Side-chain replacements in an antibody against the cation-independent mannose-6-phosphate receptor

The target is a portion of the bovine cation-independent mannose-6-phosphate receptor (UniProt P08169).

Target sequence (residues carry no prefix): LLCGVSDGKQRFDLSALARHSELEQNWEAVDGSQREAEKKHFFINICHRVLQTGQARGCPEDAAVCAVDKNGSKNLGRFISSPTREKGNIQLSYSDGDECGGGQKIITNITLMCKPGDLESAPVLTTSRADGCFYEFEWRTAAACVL

Starting antibody Fv (heavy chain H: and light chain L:, each numbered sequentially): VH: QVQLVQSGAEVKKPGASVKVSCKAFGYTFTDYYLHWVRQAPGQGLEWVGWINPNSGRTNYAQKFKGRVTMTRDTSISTAYMELSRLRSDDTAVYYCARDEGYSYGFFDYWGQGTMVTVSS VL: DIQMTQSPSSVSASVGDRVTIACRASQSISSYLNWYQQRPGKAPQLLIYAASSLQSGVPSRFSGSGSGTDFTLTINSLQPEDFATYYCQQSYRIPYTFGGGTKLEIK

A model of the two together, with the target as the first chain:
Amino acid sequence: LLCGVSDGKQRFDLSALARHSELEQNWEAVDGSQREAEKKHFFINICHRVLQTGQARGCPEDAAVCAVDKNGSKNLGRFISSPTREKGNIQLSYSDGDECGGGQKIITNITLMCKPGDLESAPVLTTSRADGCFYEFEWRTAAACVL
Amino acid sequence: QVQLVQSGAEVKKPGASVKVSCKAFGYTFTDYYLHWVRQAPGQGLEWVGWINPNSGRTNYAQKFKGRVTMTRDTSISTAYMELSRLRSDDTAVYYCARDEGYSYGFFDYWGQGTMVTVSS
Amino acid sequence: DIQMTQSPSSVSASVGDRVTIACRASQSISSYLNWYQQRPGKAPQLLIYAASSLQSGVPSRFSGSGSGTDFTLTINSLQPEDFATYYCQQSYRIPYTFGGGTKLEIK
């Protein structure tokens, strides 16, 4: 698997966003507009499984995105596909997550958009499908800019 | 050092109510869920419910819904469990226990327990 | 509700022995399985969380394993302070439920 993409003219490398060491932190997002009962926390890694630290300790071992609430954690997708080039952006699709009904498994897409000079931004949840089977994040970052 | 200190033993008659307190020390009270767990004499452990001290939101095991109320006072870092219409089979030690947060429902610190005896 | 079945209900052992305690869930709970030790007259104390993670301050002679429905607590080289009752507890779904307990007694 690659942590980058090339379209023959331009080359992209997401490796700066990967977190490998227990001394680092997963990327995080919170769904503050979620159902009135509970906030859901998302722990995200790039091209790597989430780190098993802090509130992510219960995350499934192979999850690249993990949702956590007071009742436990869920695998929202694994890093099993390389990033792709999508209409000027980079898409990372994490699939083969936990079962979510009807024989389906959870998929999470992250759309990374070039924002020069900004490596300190965070992913933002933009879609949480009502059946619980699909999540989408957008992330404006310098890591998504051409090399 | 994290500590949960509970109120003293209670003796009650059937039909009465009891309110047990649990005061938290050594951590930010509103950052952790508190659970109540009971243990009848010589028996195992039974989960009663939880409270989110930040919001006051609660969730109760079905067998206690309608008879249990969990509350808190954040100004004194104290949680309360009130059980009404007591029966003899409510005789138990009642524990409060801290949930380590969002990842798991595991109870890393427990109060010392409060014996509630229900007898006629 | 998820039922937790613990076995054995009691075990007699000597200092230095290895003891294994089993816990089975009525449905998969992934790794949301915790182990507690309770000494007579005392509150339970957390030993293992997430099936296999050792709580801070717990001796390395304690270990946990398993996932899904079948879980094991192992105590290597029993010490005098290990004679207590042990409970498993699932945290996969409310109501959180406990096993019936395993009383570990000195032979």

All structures and effects on binding come from computation, not from experiment.

Trial 1. Is the H:Arg57Gly, H:Gly101Ala variant expected to bind less well than the starting design?

Result: No, comparably poor binding is expected. Neither antibody settles into a credible position on the target, so no contacts can be assigned to these CDR-H2 and CDR-H3 residues. The starting design remains the template, the best design so far.

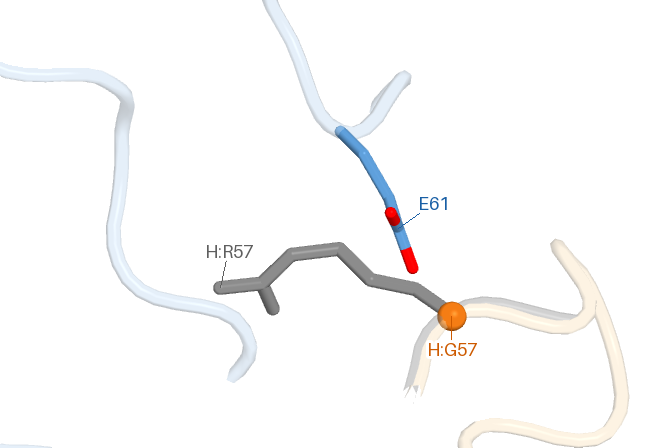
H:Arg57Gly near target Glu61, with the old binder overlaid on the new pose (old side chain gray, new orange, target residues blue). Only one of the repeated predictions is pictured each time, with dashes for its possible hydrogen bonds; only those that persist from model to model count as bonds in the text.

Trial 2. For the H:Arg57Gly, L:Ser30Tyr variant, indicate the direction of any change in binding.

Result: No directional change is predicted. Pairing the glycine with an aromatic ring in CDR-L1 leaves the binding geometry just as uncertain. The template stays.

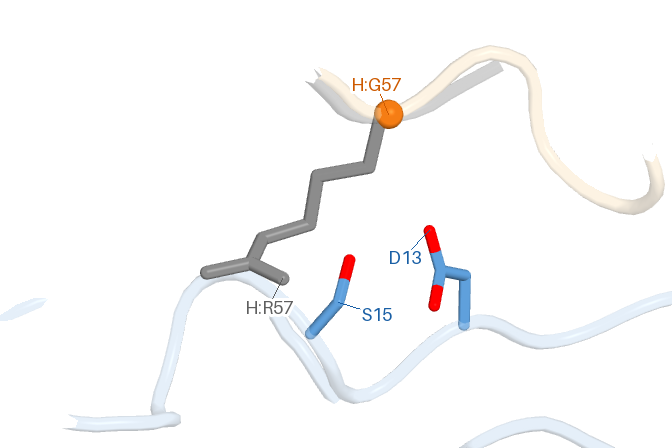
H:Arg57Gly near target Asp13 and Ser15, with the old binder overlaid on the new pose.

Trial 3. How is binding affected by H:Ser103Asp with L:Ser30Arg?

Result: Positively, by a large predicted margin. A well-defined complex appears. In CDR-H3, H:Asp103 hydrogen-bonds to target Gln55 and, through its backbone, to target Arg57, while L:Arg30 only grazes target Gln25. A carboxylate suits a glutamine amide, but neither replacement can take the credit alone. Both enter the template.

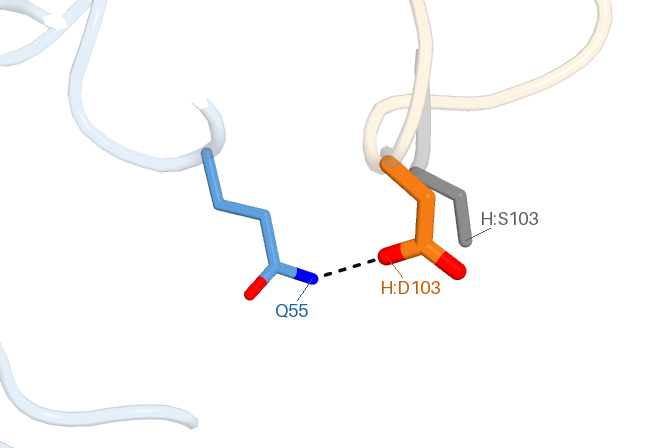
H:Ser103Asp near target Gln55, with the old binder overlaid on the new pose.

Trial 4. Is the H:Arg57Gly, H:Asp103Ser, L:Arg30Ser variant expected to bind less well than the template?

Result: Yes, much weaker binding is predicted. This undoes the previous trial and removes H:Arg57, which forms a salt bridge with target Asp98 and a hydrogen bond to the backbone of target Ser73. The antibody can no longer be placed reliably, and the template stays.

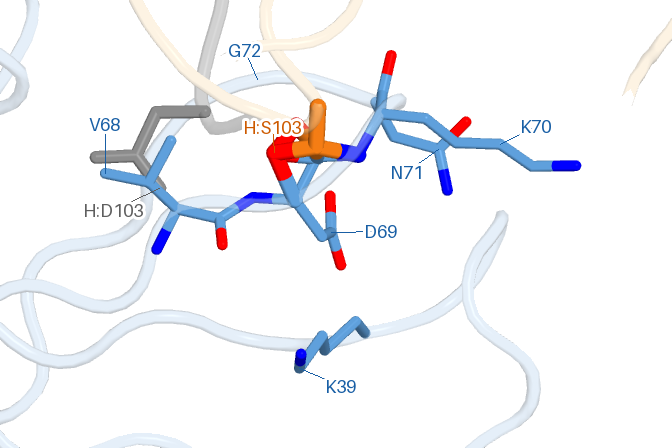
H:Asp103Ser near target Lys39 and Val68 through Gly72, with the old binder overlaid on the new pose.

Trial 5. For the H:Asp99Glu, H:Asp103Ser, L:Arg30Ser, L:Ile94Phe variant, indicate the direction of any change in binding.

Result: Upward: predicted binding improves slightly. H:Asp99 in CDR-H3 and L:Ile94 in CDR-L3 scarcely reach target Arg57, whereas the longer glutamate forms a salt bridge with it and the phenylalanine lies against it. H:Ser103 keeps the backbone bond to that arginine but loses the bond to target Gln55, and L:Ser30 makes no lasting contact. H:Trp50 also leaves target Gly58, and H:Arg57 loses its salt bridge.

Better enclosure of the target arginine plausibly just outweighs these losses. The new template is the starting design plus H:Asp99Glu and L:Ile94Phe.

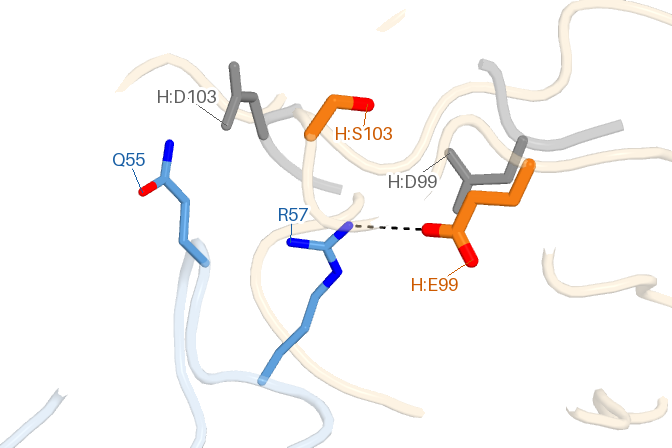
H:Asp103Ser and H:Asp99Glu with target Gln55 and Arg57.

Trial 6. How is binding affected by H:Arg57Gly with H:Glu99Asp?

Result: Negatively, with a large predicted loss. No dependable complex remains. Shortening the acid may break its salt bridge with target Arg57, although the Trial 3 design manages with aspartate. H:Arg57 has no persistent target contact in this template, but glycine might loosen its loop. Neither replacement is kept.

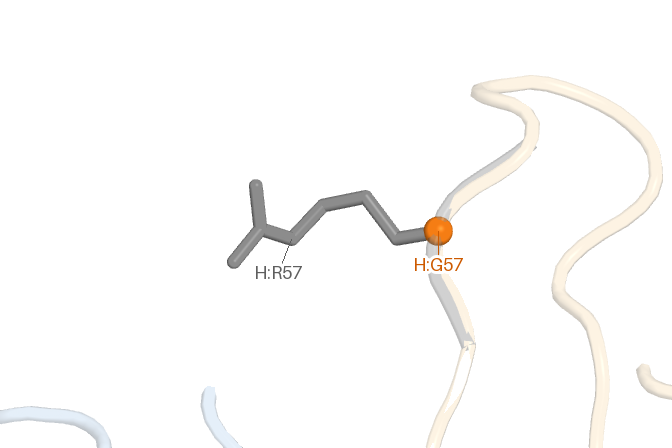
H:Arg57Gly, with the old binder overlaid on the new pose and no target residue near enough to draw.

Trial 7. Is the H:Arg57Gly, H:Glu99Asp, L:Phe94Trp variant predicted to bind less well than the template?

Result: Yes, far weaker binding is predicted. The complex is again undefined. Enlarging the ring that rests on target Arg57 does not rescue the heavy-chain pair, and the tryptophan's own effect cannot be judged. The template stands.

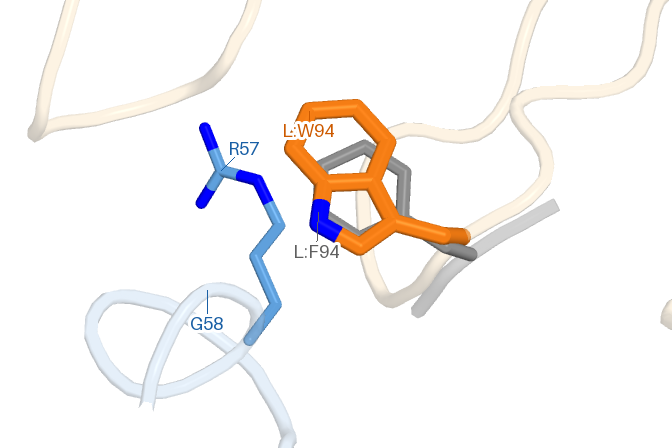
L:Phe94Trp with target Arg57 and Gly58.

Trial 8. For the H:Glu99Gly, H:Gly101Asp variant, indicate the direction of any change in binding.

Result: Essentially no change is computed. The H:Glu99 salt bridge disappears, while H:Asp101 makes a backbone hydrogen bond to target Arg57 that glycine lacks. H:Tyr102 gains hydrogen bonds with target Lys39 and Gln55, as L:Gln27 and L:Tyr32 lose theirs to target Glu22 and Gln55, respectively. The salt bridge thus seems dispensable when other contacts compensate. The template stays.

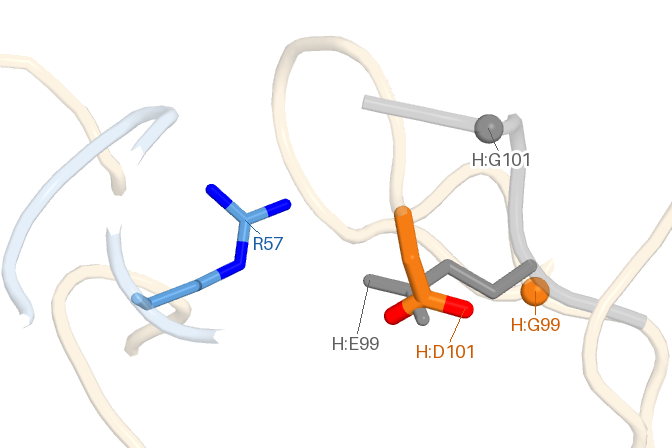
H:Gly101Asp and H:Glu99Gly with target Arg57.

Trial 9. How is binding affected by H:Lys65Gln, H:Gly101Trp and L:Phe94Ile?

Result: It isn't, really, according to the prediction. H:Trp101 settles against target His41, Val68, Asp69 and Lys70, a surface glycine leaves unused, and CDR-H2 gains hydrogen bonds to target Asn71 and Gly58. However, L:Ile94 only brushes target Arg57 and Gly58, so lost aromatic packing may offset the gains. Framework position H:65 makes no lasting contact with either side chain. Nothing is carried forward.

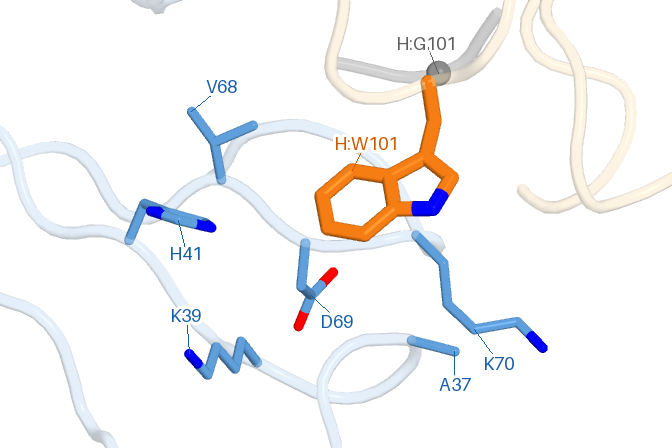
H:Gly101Trp with target Ala37, Lys39, His41, Val68, Asp69 and Lys70.

Trial 10. Is the L:Ser30Arg variant expected to bind less well than the template?

Result: No, comparable binding is expected. Unlike serine, arginine reaches target Gln25, resting against it and forming a hydrogen bond. Elsewhere, H:Asp31 meets target Lys70 and H:Arg57 regains its salt bridge, but H:Glu100 approaches the like-charged target Glu38. That repulsion, or the cost of immobilizing a flexible side chain, may cancel the benefit. Serine stays.

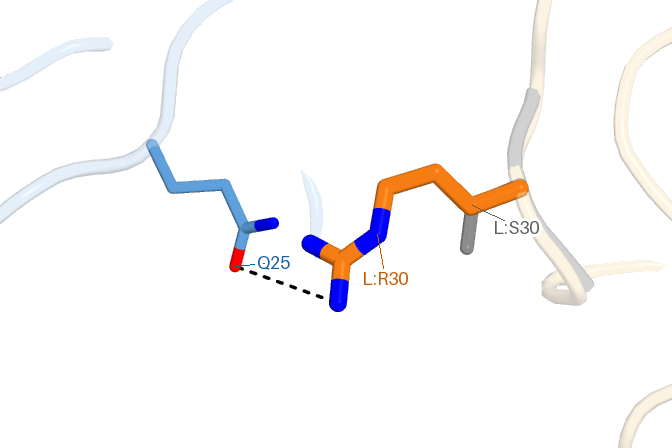
L:Ser30Arg with target Gln25.

Trial 11. For the H:Gly101Trp, L:Arg93Lys variant, indicate the direction of any change in binding.

Result: Upward: predicted binding improves greatly. Tryptophan again covers target His41, Val68, Asp69 and Lys70. In CDR-L3, lysine preserves arginine's packing and salt bridge with target Glu22. New hydrogen bonds join H:Asn54 to target Asn71, and L:Tyr32 and the H:Ser103 backbone to target Gln55.

Burying a broad ring while retaining L:Phe94 is a plausible explanation. Yet the same tryptophan brings no net gain in Trial 9, so the lysine may matter too. Both replacements enter the template.

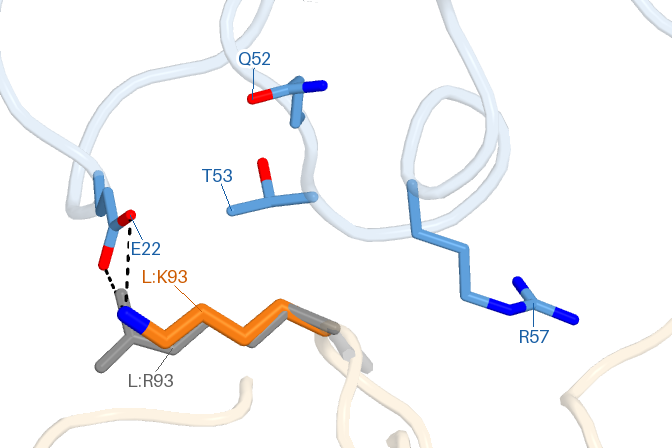
L:Arg93Lys with target Glu22, Gln52, Thr53 and Arg57.

Trial 12. How is binding affected by H:Asn59Arg, L:Arg24Gln and L:Tyr92Trp?

Result: Hardly at all, as modelled. In CDR-H2, H:Arg59 skims target Gln52 and Arg57 through Cys59, which asparagine does not engage. Position L:24 in CDR-L1 stays out of contact. In CDR-L3, L:Trp92 keeps tyrosine's packing against target Thr53 and Gly54 and its backbone bond to the latter, but loses the hydrogen bond to the target Glu22 backbone. A new salt bridge from H:Asp31 to target Lys70 may be offset by H:Glu100 nearing target Glu36. The template stays.

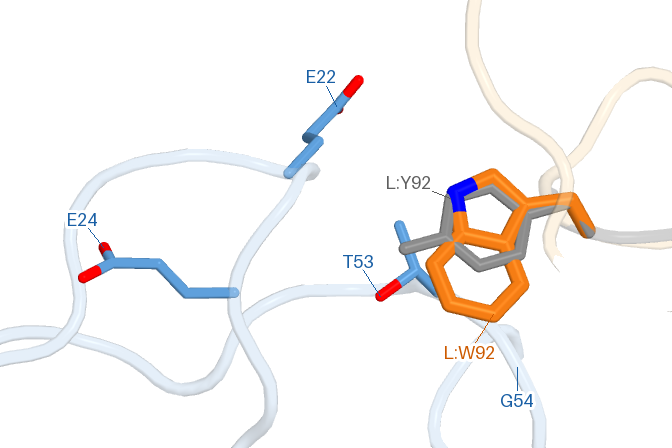
L:Tyr92Trp with target Glu22, Glu24, Thr53 and Gly54.

Trial 13. Is the H:Asn59Arg, L:Ser30Arg, L:Tyr92Trp variant expected to bind less well than the template?

Result: No, similar binding is predicted. From previously idle positions, H:Arg59 hydrogen-bonds to the target Cys59 backbone and L:Arg30 leans on target Gln25. L:Trp92 behaves as before, while H:Asn54 and H:Arg57 trade their polar contacts for others. These exchanges apparently balance, and none of the replacements is kept.

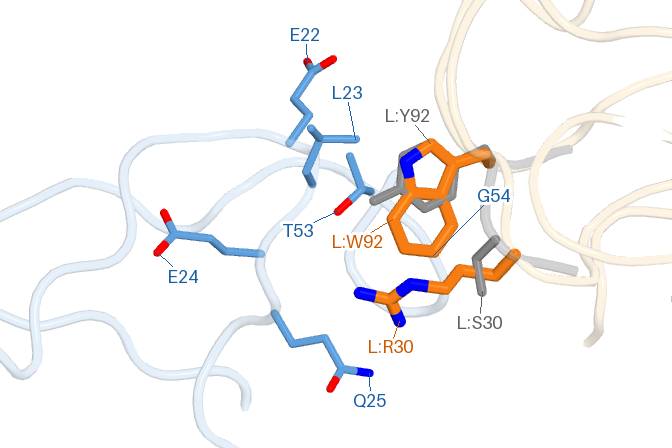
L:Tyr92Trp and L:Ser30Arg with target Glu22 through Gln25, Thr53 and Gly54.

Trial 14. For the H:Gly105Met, L:Tyr92Leu variant, indicate the direction of any change in binding.

Result: Downward: predicted binding deteriorates sharply. Where H:Gly105 in CDR-H3 just reaches target Arg57, methionine presses against target Gly54, Gln55 and Arg57. H:Trp101 gains contact with that arginine but loses target His41 and Asp69, and H:Asn54 loses its bond to target Asn71. L:Leu92 retains target Thr53 and the backbone bond, but gives up packing on target Gly54 and the bond to target Glu22.

Crowding by methionine, loss of the aromatic ring, or both could be responsible. The template stands.

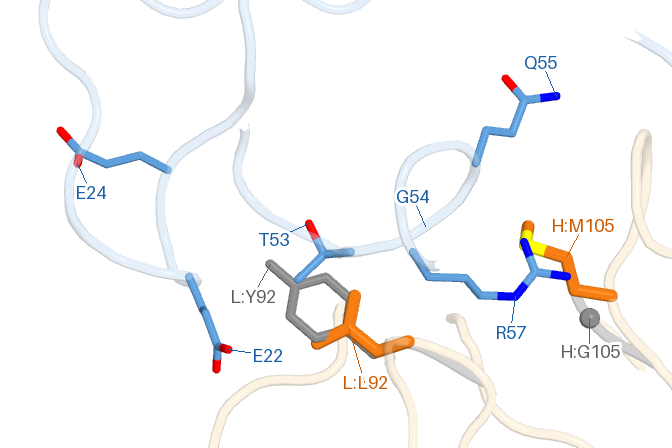
L:Tyr92Leu and H:Gly105Met with target Glu22, Glu24, Thr53, Gly54, Gln55 and Arg57.

Trial 15. How is binding affected by L:Ser28Tyr, L:Ser30Arg and L:Phe94Ile?

Result: Little, in the prediction. In CDR-L1, L:Tyr28 lies against target Leu23, which serine only grazes, and L:Arg30 again bonds to target Gln25. Here isoleucine maintains packing with target Arg57, while CDR-H2 hydrogen bonds move from target Asn71 to Lys70. The added contacts may be worth little, or may mask a cost of losing phenylalanine. The template stays.

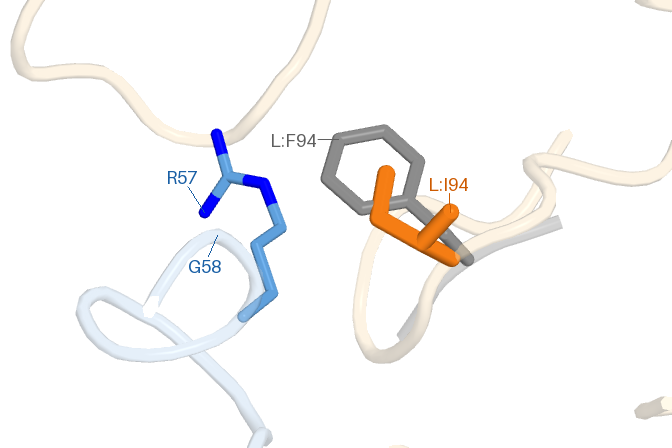
L:Phe94Ile with target Arg57 and Gly58.

The best design overall comes from Trial 11. It carries H:Asp99Glu, H:Gly101Trp, L:Arg93Lys and L:Ile94Phe, has a confidently modelled interface, and is predicted to bind far better than the starting antibody.

Final sequence: VH: QVQLVQSGAEVKKPGASVKVSCKAFGYTFTDYYLHWVRQAPGQGLEWVGWINPNSGRTNYAQKFKGRVTMTRDTSISTAYMELSRLRSDDTAVYYCAREEWYSYGFFDYWGQGTMVTVSS VL: DIQMTQSPSSVSASVGDRVTIACRASQSISSYLNWYQQRPGKAPQLLIYAASSLQSGVPSRFSGSGSGTDFTLTINSLQPEDFATYYCQQSYKFPYTFGGGTKLEIK

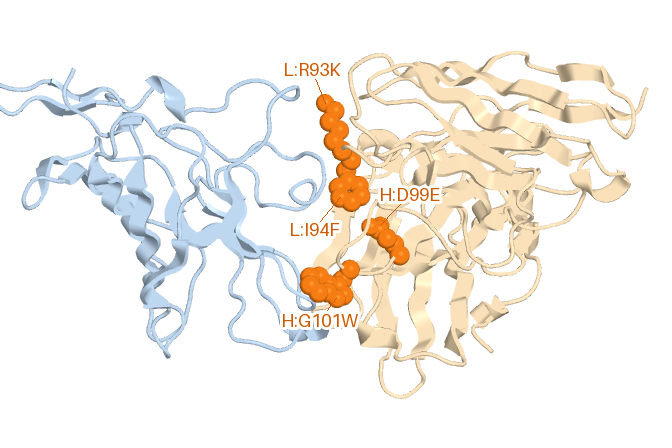
The final complex, with the target pale blue, the binder pale orange and side chains differing from the start as orange spheres.

The predictions favor a binder that grips the target loop from Thr53 to Arg57. Target Arg57 is met by a long acid at H:99, aromatic rings at L:94 and L:96, and the backbones of H:Ser103 and L:Ser91, though the acid and the L:94 ring can be traded for other contacts. Tyrosine or tryptophan at L:92 covers target Thr53 and Gly54, while L:Tyr32 and H:Tyr102 engage target Gln55.

Around this core, they favor tryptophan at H:101 against target His41 and Val68 through Lys70, together with lysine at L:93, which joins L:Gln27 at target Glu22. The polar H:Asn52, H:Asn54 and H:Arg57 hold target Asn71 and Ser73.

They disfavor methionine at H:105 combined with leucine at L:92, and every variant with glycine at H:57 fares poorly, although all of those also have aspartate at H:99. Extra peripheral contacts from L:28, L:30 or H:59 bring no clear predicted gain once the central loop is held.